# Side-chain substitutions in a nanobody against a bacterial antibiotic biosynthesis monooxygenase

Target, antibiotic biosynthesis monooxygenase: MPVVRISKGRFDIANASDAERLLLESERALRSALTALPGLLHYYVGIDRVHGALTNVSVWASLEDAHRMDTLPQMLAQRPILEAAGISFEPITNHETLWTITP

Starting nanobody, numbered sequentially along the chain: QVQLQESGGGLVQAGGSLRLSCAGSGRISDILFVAWFRQAPGKEREFVSSILWDNGETVYRDSVKGRFTIARDNAANAVYLQMNSLKPEDTAVYYCAAITYESYKTYWGQGTQVTVSS

The predicted pose of the binder on its target:
Amino acid sequence: MPVVRISKGRFDIANASDAERLLLESERALRSALTALPGLLHYYVGIDRVHGALTNVSVWASLEDAHRMDTLPQMLAQRPILEAAGISFEPITNHETLWTITP
Amino acid sequence: QVQLQESGGGLVQAGGSLRLSCAGSGRISDILFVAWFRQAPGKEREFVSSILWDNGETVYRDSVKGRFTIARDNAANAVYLQMNSLKPEDTAVYYCAAITYESYKTYWGQGTQVTVSS
Repeated sequence: MPVVRISKGRFDIANASDAERLLLESERALRSALTALPGLLHYYVGIDRVHGALTNVSVWASLEDAHRMDTLPQMLAQRPILEAAGISFEPITNHETLWTITP
Repeated sequence: QVQLQESGGGLVQAGGSLRLSCAGSGRISDILFVAWFRQAPGKEREFVSSILWDNGETVYRDSVKGRFTIARDNAANAVYLQMNSLKPEDTAVYYCAAITYESYKTYWGQGTQVTVSS
């Protein structure tokens, strides 16, 4: 069963344009490193401008695979940049999948 | 609870060398990752180099590969950035940042100016 890893950040909605820009720019730093990780199934970076939230949601073949994100240098380097722009991150959670639907 | 102090910046001619130091104090046993960033006037802060504390894995921005070397000194609780073959485009304030294991909280130093003259 896959594992869903969720990282969620909060920002003042007055800063939504800066948050979005930095998230879009992070793809160049992250794409090669992420696609090289074993067991990555899906990867989503999203923003809710209305409620001042952003997410990094990823799906992994196993918990061991998901935990490789914890020490990925390219991701660790993005975190200080985003925090300096006013993003506050919640603790990362990894979720054992209980059931799925593939329409 | 981690404090970082940069040193080693200054004025140097193109082609010269500088060695930056980032000294840590406080709860330094919780450090996962240390990185150097730089910011030139009117530009955004950009990644330069990083090191994972436990295994020593390093990453470099492409434009500094072969010229800059990051290293840790466990005994001194410090990280160094050896900058060789400096170019005017390396001129910036250099910042040290550390991320801790438990909270993934980032701690920043105050910055040290590097100026490379032609």

All structures and outcomes here are computed predictions, not laboratory measurements.

## Ser103Thr and Thr106Ser

In the binder's CDR3, Ser103 grazes target Arg79, while Thr106 rests on target Pro80 and hydrogen-bonds to Glu83. Against the starting sequence, the Ser103Thr/Thr106Ser candidate wins by a wide margin on predicted affinity and becomes the parent sequence.

Thr103 makes no lasting contact. Ser106 keeps threonine's interactions and adds a hydrogen bond from its backbone to Glu83. Binder Ala97 now meets Pro80 in place of binder Phe37, and binder Trp108 hydrogen-bonds to that proline's backbone. Removing the methyl group at 106 may let the strand settle closer, although neither substitution is tested alone.

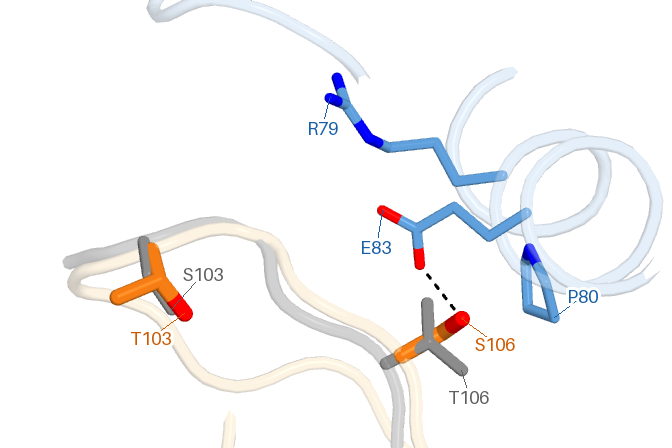
Thr106Ser and Ser103Thr beside target Arg79, Pro80 and Glu83, with old side chains gray, new ones orange and target residues blue. Each close-up shows one of several predicted models, with close polar atoms joined by dashes; the text follows the consensus of the predictions, so the two can differ.

## Thr58Leu, Ile99Val and Tyr104Phe

Binder Thr58, in CDR2, has no steady partner. In CDR3, Ile99 touches target Leu76, Arg79 and Pro80. Tyr104 lies against Leu76 and Arg79, hydrogen-bonding to the backbone of target Asp70 and, through its own backbone, to Arg79. The model says this trio greatly weakens the interface, so the parent stays.

No reliable bound arrangement emerges. The substitutions remove a methyl group and a hydroxyl from the interface, but the contacts cannot show why this combination fares poorly.

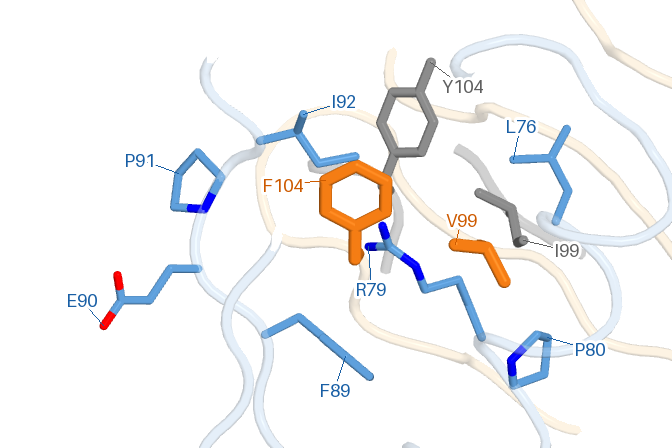
Tyr104Phe and Ile99Val with target Leu76, Arg79, Pro80 and Ile92.

## Phe33Leu, Ile99Val and Tyr104Phe

The same CDR3 pair now accompanies a substitution at CDR1 Phe33, which covers target Pro73, Leu76 and Ala77. This candidate is probably a worse binder and is set aside.

Leu33 loses Ala77, Val99 loses Arg79, and Phe104 gives up tyrosine's hydrogen bonds while reaching target Ile92. Binder Phe37 gains Pro80, and binder Arg45 and Trp108 gain Ile81. These additions apparently fail to offset the losses, perhaps because leucine covers the helix less fully than a flat ring.

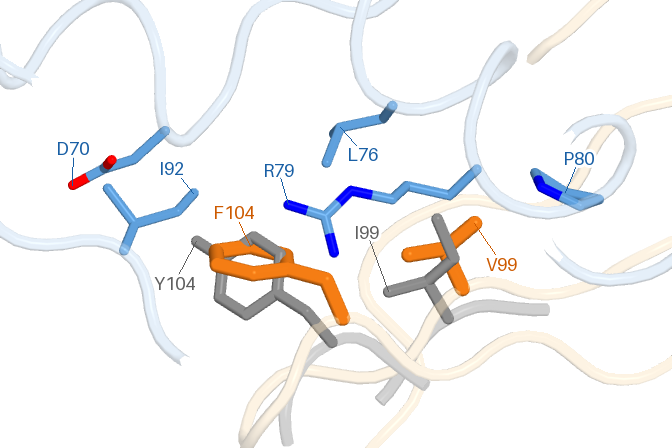
Tyr104Phe and Ile99Val among target Asp70, Leu76, Arg79, Pro80 and Ile92.

## Phe33Gln, Val59Ile and Ala97Val

Binder Phe33 spans target Pro73, Leu76 and Ala77, CDR2 Val59 touches Pro73, and CDR3 Ala97 touches Pro80. What follows from these substitutions is a severe predicted impairment of binding, and none is kept.

The candidate cannot be placed with confidence. Glutamine brings a polar amide to a nonpolar patch, while the two enlarged side chains may crowd the prolines.

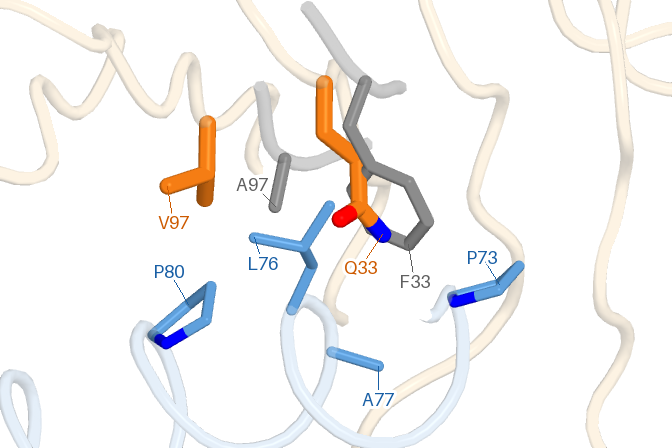
Phe33Gln and Ala97Val near target Pro73, Leu76, Ala77 and Pro80.

## Leu52Ser, Ala97Pro and Tyr104Ser

Binder Leu52, in CDR2, contacts target Pro73, Ala97 contacts Pro80, and the Tyr104 ring lies against Leu76 and Arg79. Against the parent sequence, this candidate loses heavily on predicted affinity and is dropped.

Its position on the target is uncertain. The serines strip away nonpolar surface, and proline, lacking a backbone NH, may disturb the strand leading into CDR3.

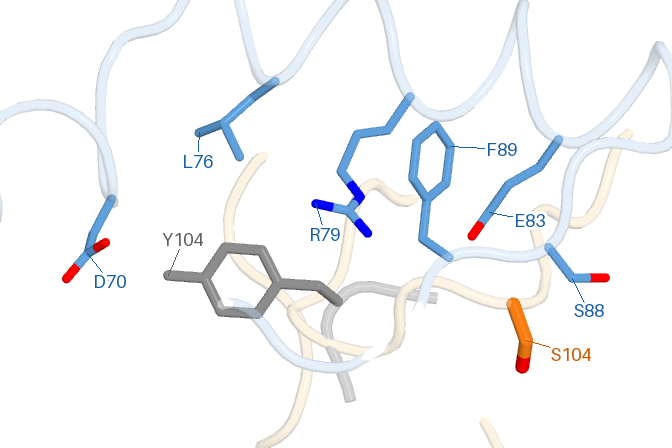
Tyr104Ser, overlaid on the parent's pose, near target Asp70, Leu76 and Arg79.

## Phe33Leu and Tyr104Phe

These substitutions alter the binder rings flanking target Leu76: Phe33, which also touches Pro73 and Ala77, and Tyr104, which also engages Asp70 and Arg79. The model says the pair sharply weakens the interface, leaving the parent in place.

No dependable complex is found. The earlier candidate that also carried Ile99Val declined less, suggesting that valine at 99 helps accommodate this pair.

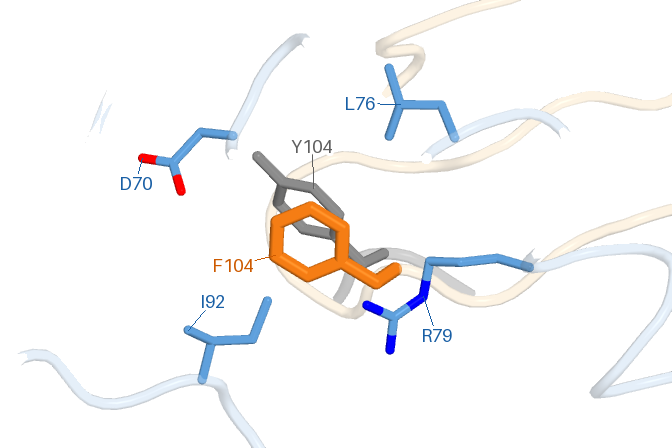
Tyr104Phe, overlaid on the parent's pose, with target Asp70, Leu76, Arg79 and Ile92.

## Leu32Ala, Ile99Val and Tyr104Phe

Binder Leu32, in CDR1, touches target Leu76. So do Ile99, which also reaches Arg79 and Pro80, and Tyr104, with its hydrogen bonds to Asp70 and Arg79. This candidate is probably a better binder, by the prediction, and becomes the parent sequence.

Ala32 withdraws from the target, and Val99 retains Leu76 and Pro80. Phe104 loses the hydrogen bonds but nestles among target Asp70, Leu76, Arg79 and Ile92. The same CDR3 pair lost alongside Thr58Leu or Phe33Leu, so context matters. Trimming residue 32 while keeping Phe33 may give the rings room to settle around Leu76.

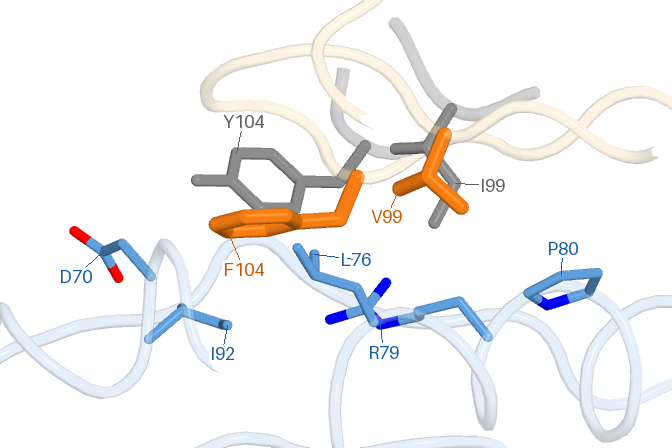
Tyr104Phe and Ile99Val beside target Asp70, Leu76, Arg79, Pro80 and Ile92.

## Ser50Lys, Phe104Leu and Ser106Val

Binder Ser50, in CDR2, skims target Pro73. Phe104 sits among Asp70, Leu76, Arg79 and Ile92, and Ser106 touches Pro80 and hydrogen-bonds to Glu83. The expected consequence of these substitutions is a major impairment of binding, so they are discarded.

The model finds no convincing placement. Valine cannot reproduce serine's side-chain hydrogen bond, leucine lacks the ring, and lysine puts a long, charged group near a nonpolar proline.

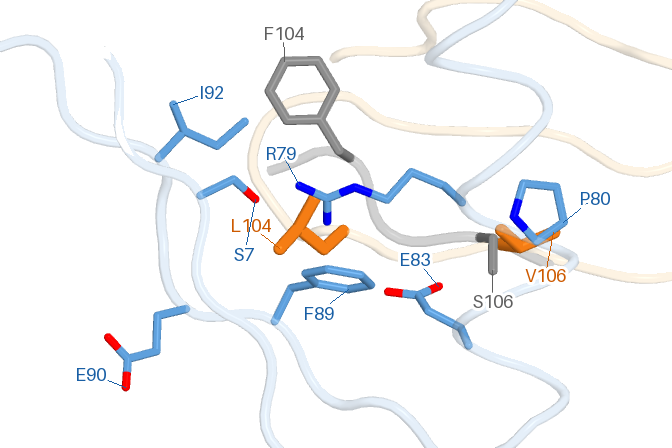
Phe104Leu and Ser106Val, overlaid on the parent's pose, near target Arg79, Pro80, Glu83 and Ile92.

## Phe104Tyr, Lys105Thr and Ser106Lys

Binder Phe104 contacts target Asp70, Leu76, Arg79 and Ile92, Lys105 brushes Glu83, and Ser106 hydrogen-bonds to Glu83 beside Pro80. This candidate falls far behind the parent sequence on predicted affinity and is not retained.

The nanobody docks differently. Tyr104 loses Asp70, Thr105 grazes target Pro91, and Lys106 leaves Pro80, forming a salt bridge with Glu83 and a hydrogen bond to the backbone of target Phe89. An attractive charge pair seems unable to compensate for the lost fit.

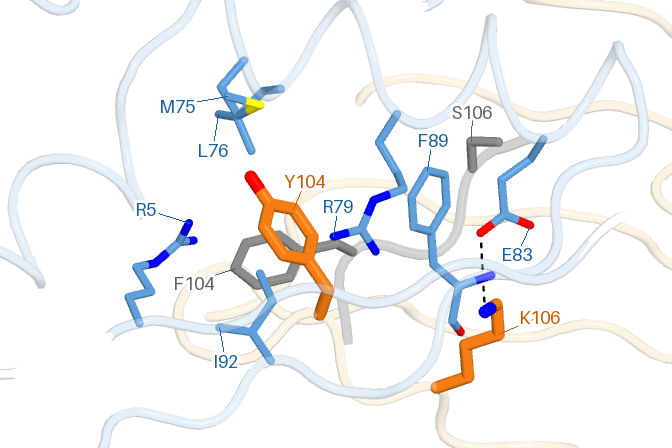
Phe104Tyr and Ser106Lys with target Leu76, Arg79, Glu83, Phe89 and Ile92.

## Phe33Trp and Ser106Ile

Binder Phe33 covers target Pro73, Leu76 and Ala77, while Ser106 engages Pro80 and Glu83. The model says enlarging both greatly weakens the interface, and the parent stands.

The binding orientation changes. Trp33 touches target Ala77 and Ile81 and hydrogen-bonds to the Ala77 backbone, while Ile106 ends up at Pro73. Added bulk and the missing hydroxyl plausibly disfavor the original arrangement.

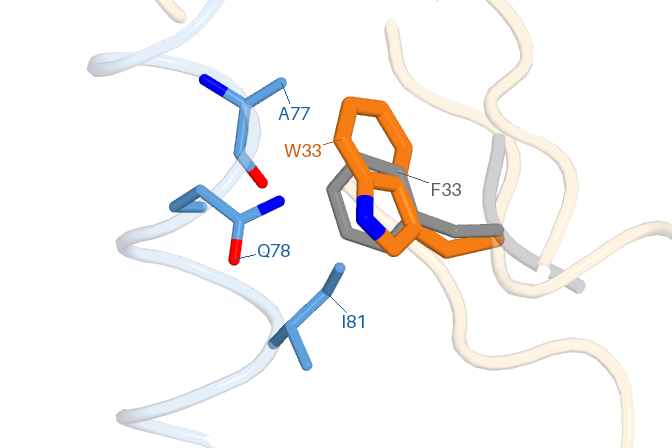
Phe33Trp near target Ala77, Gln78 and Ile81, with the parent overlaid on the new pose.

## Phe33Asn, Leu52Glu and Ser106His

Binder Phe33 and Leu52 share target Pro73, and Ser106 hydrogen-bonds to Glu83. With these substitutions, the candidate is probably a much worse binder and is rejected.

No trustworthy complex results. Asparagine and glutamate would be costly to bury against proline, and histidine may be too large for serine's place.

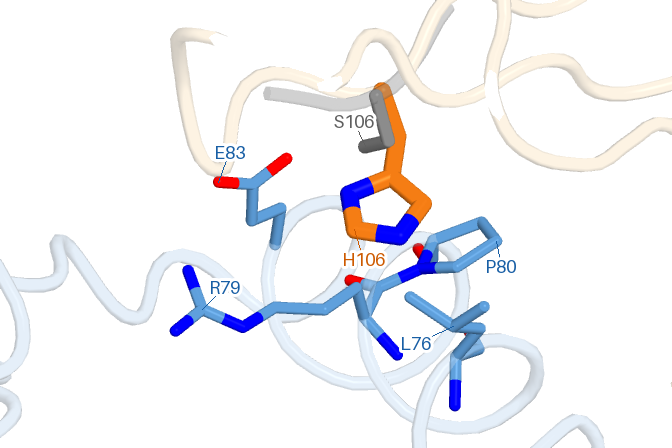
Ser106His, overlaid on the parent's pose, with target Leu76, Arg79, Pro80 and Glu83.

## Asn55Lys and Thr58Leu

Neither of these binder CDR2 residues has a steady target contact. Substituting them has essentially no net effect on predicted binding, so the parent is retained.

Lys55 just reaches target Thr71, Leu58 stays clear, and binder Glu57 settles against Pro73. Both positions appear peripheral, which also makes Thr58Leu alone an unconvincing explanation for the earlier loss in which it took part.

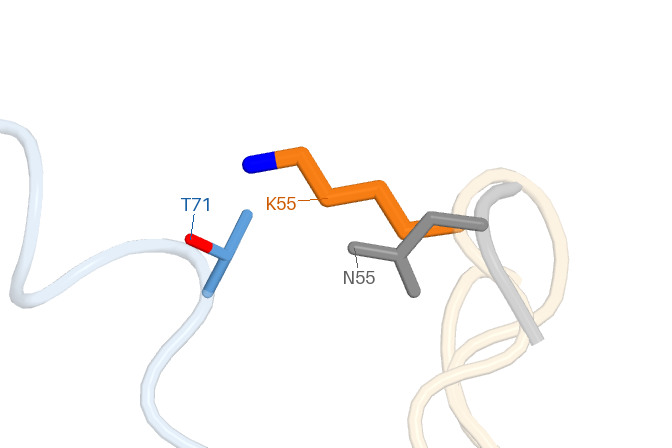
Asn55Lys beside target Thr71.

## Phe104Leu and Lys105Phe

Binder Phe104 lies among target Asp70, Leu76, Arg79 and Ile92, whereas Lys105 only brushes Glu83. Against the parent sequence, this candidate loses badly on predicted affinity and goes no further.

Its docking is unresolved. Adjacent side chains in an extended strand point in opposite directions, so a ring at 105 is unlikely to replace one removed from 104.

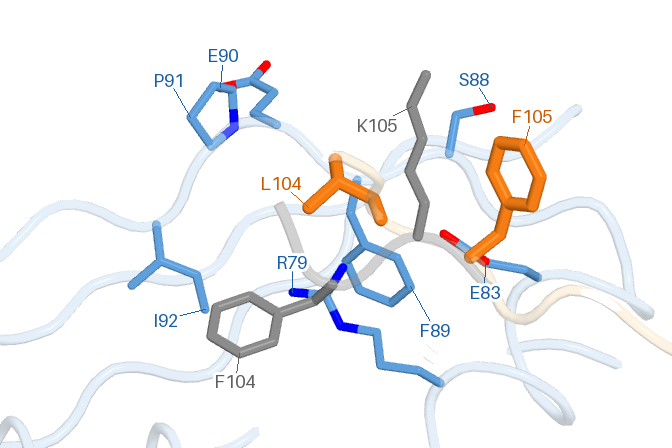
Phe104Leu and Lys105Phe, overlaid on the parent's pose, near target Arg79, Glu83, Phe89 and Ile92.

## Leu52Val, Val59Ile and Phe104Trp

Binder Leu52 and Val59 both touch target Pro73, and Phe104 occupies the site between Leu76, Arg79 and Ile92. The model says these substitutions severely weaken the interface, and the parent remains.

No credible placement is obtained. All three residues stay hydrophobic, so shape is the likelier problem: tryptophan may overfill its site, or the CDR2 pair may fit Pro73 poorly.

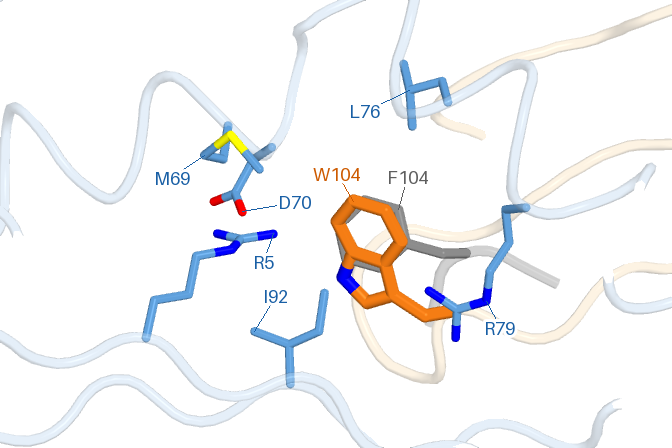
Phe104Trp with target Asp70, Leu76, Arg79 and Ile92.

## Ile28Thr and Trp53Leu

Binder Ile28 in CDR1 and Trp53 in CDR2 make no persistent target contact. This pair is probably neutral for binding and is not carried forward.

The new residues also stay off the target, which likely explains the tolerance.

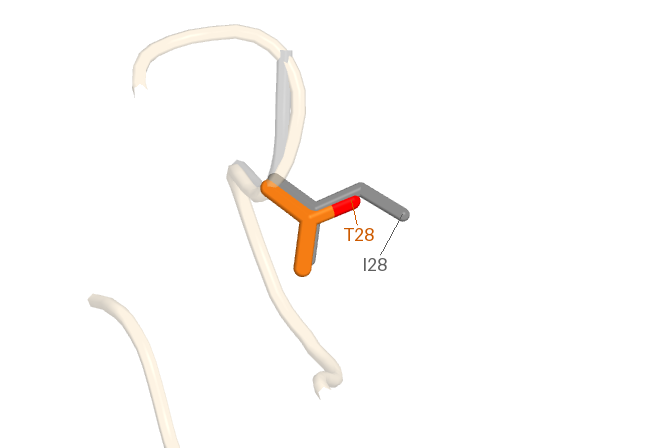
Ile28Thr, with no target residue near enough to draw.

## Leu52Phe, Glu57Gln and Thr103Arg

Binder Leu52 rests on target Pro73, Glu57 skims it, and Thr103 lightly touches Arg79 in the current parent. A large impairment of binding is predicted to follow these substitutions, so the parent is unchanged.

The model cannot settle on a bound position. Phenylalanine may crowd Pro73, and the new arginine may repel target Arg79.

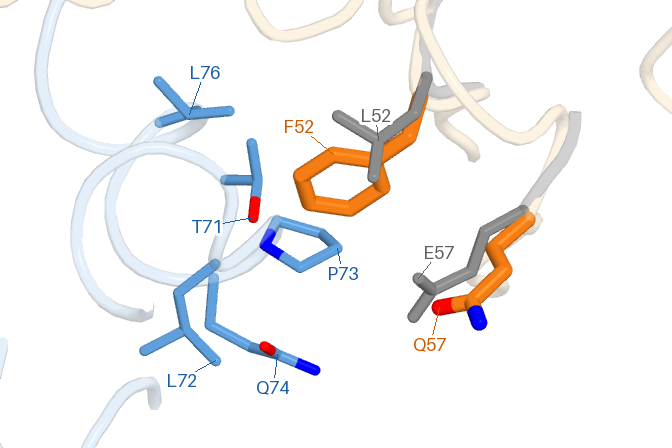
Leu52Phe and Glu57Gln, overlaid on the parent's pose, near target Thr71, Pro73 and Gln74.

## Phe33Leu and Phe104Tyr

Binder Phe33 touches target Pro73, Leu76 and Ala77, and Phe104 touches Asp70, Leu76, Arg79 and Ile92. This candidate trails the parent sequence by a wide margin on predicted affinity and is not adopted.

Leu33 loses Ala77, and Tyr104 keeps only Arg79 and Ile92, without recovering its original hydrogen bonds. Binder Tyr101 gains target Thr71, but binder Phe37 loses Ala77 and Trp108 loses its hydrogen bond to Pro80. The grip on the helix appears to loosen.

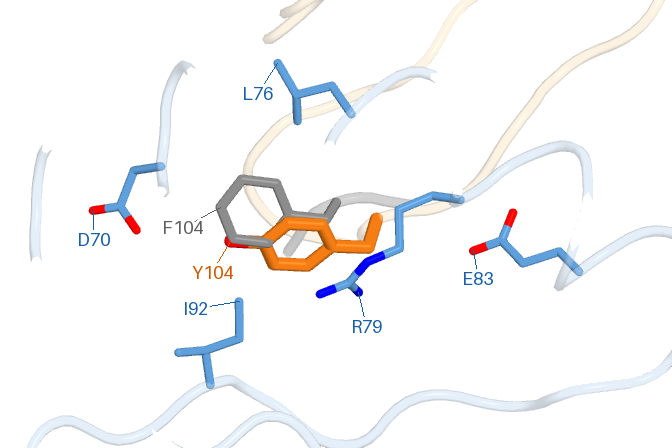
Phe104Tyr among target Asp70, Leu76, Arg79, Glu83 and Ile92.

## The final design

The best design carries Leu32Ala, Ile99Val, Ser103Thr, Tyr104Phe and Thr106Ser. Its interface is confidently modelled, and it is predicted to bind far better than the start.

Final sequence: QVQLQESGGGLVQAGGSLRLSCAGSGRISDIAFVAWFRQAPGKEREFVSSILWDNGETVYRDSVKGRFTIARDNAANAVYLQMNSLKPEDTAVYYCAAVTYETFKSYWGQGTQVTVSS

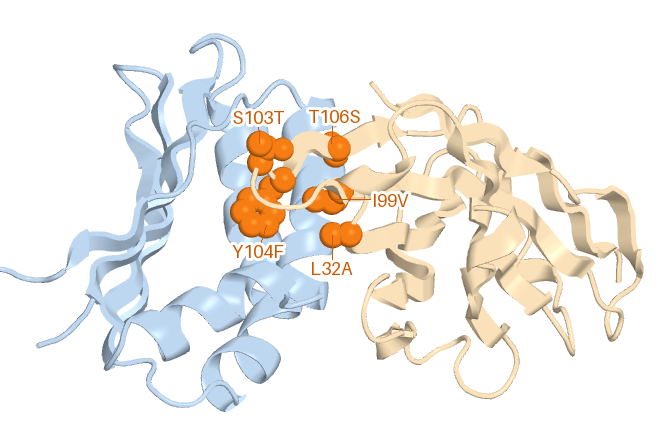
The final complex, with the target pale blue, the binder pale orange and substituted side chains as orange spheres.

## What the predictions favor

This target appears to want a close, largely nonpolar fit along its helical surface from Pro73 to Glu83. Because substitutions came in groups, the preferences at individual positions are inferences.

The predictions favor phenylalanine at binder position 33, over target Pro73, Leu76 and Ala77, and a six-membered aromatic ring at 104, against Leu76 and Arg79. Phenylalanine serves there in the best design, together with the smaller Ala32 and Val99. Binder Leu52 and Val59 cover Pro73, while compact Ala97 and Val99 meet Pro80. Position 106 suits a small hydroxyl-bearing residue, preferably serine, that hydrogen-bonds to target Glu83.

The framework also contributes, although it was never varied. Binder Phe37, Phe47 and Trp108 lie along target Ala77, Pro80 and Ile81, and binder Glu44 forms a salt bridge with target Arg21 despite the nearby like charge of Glu25.

Binder positions 28, 53, 55 and 58 tolerated paired substitutions in the best design without gain. The predictions argue against replacing Phe33 or Leu52, putting a nonaromatic residue or tryptophan at 104, adding bulk at 97 or 106, and burying polar groups against target Pro73.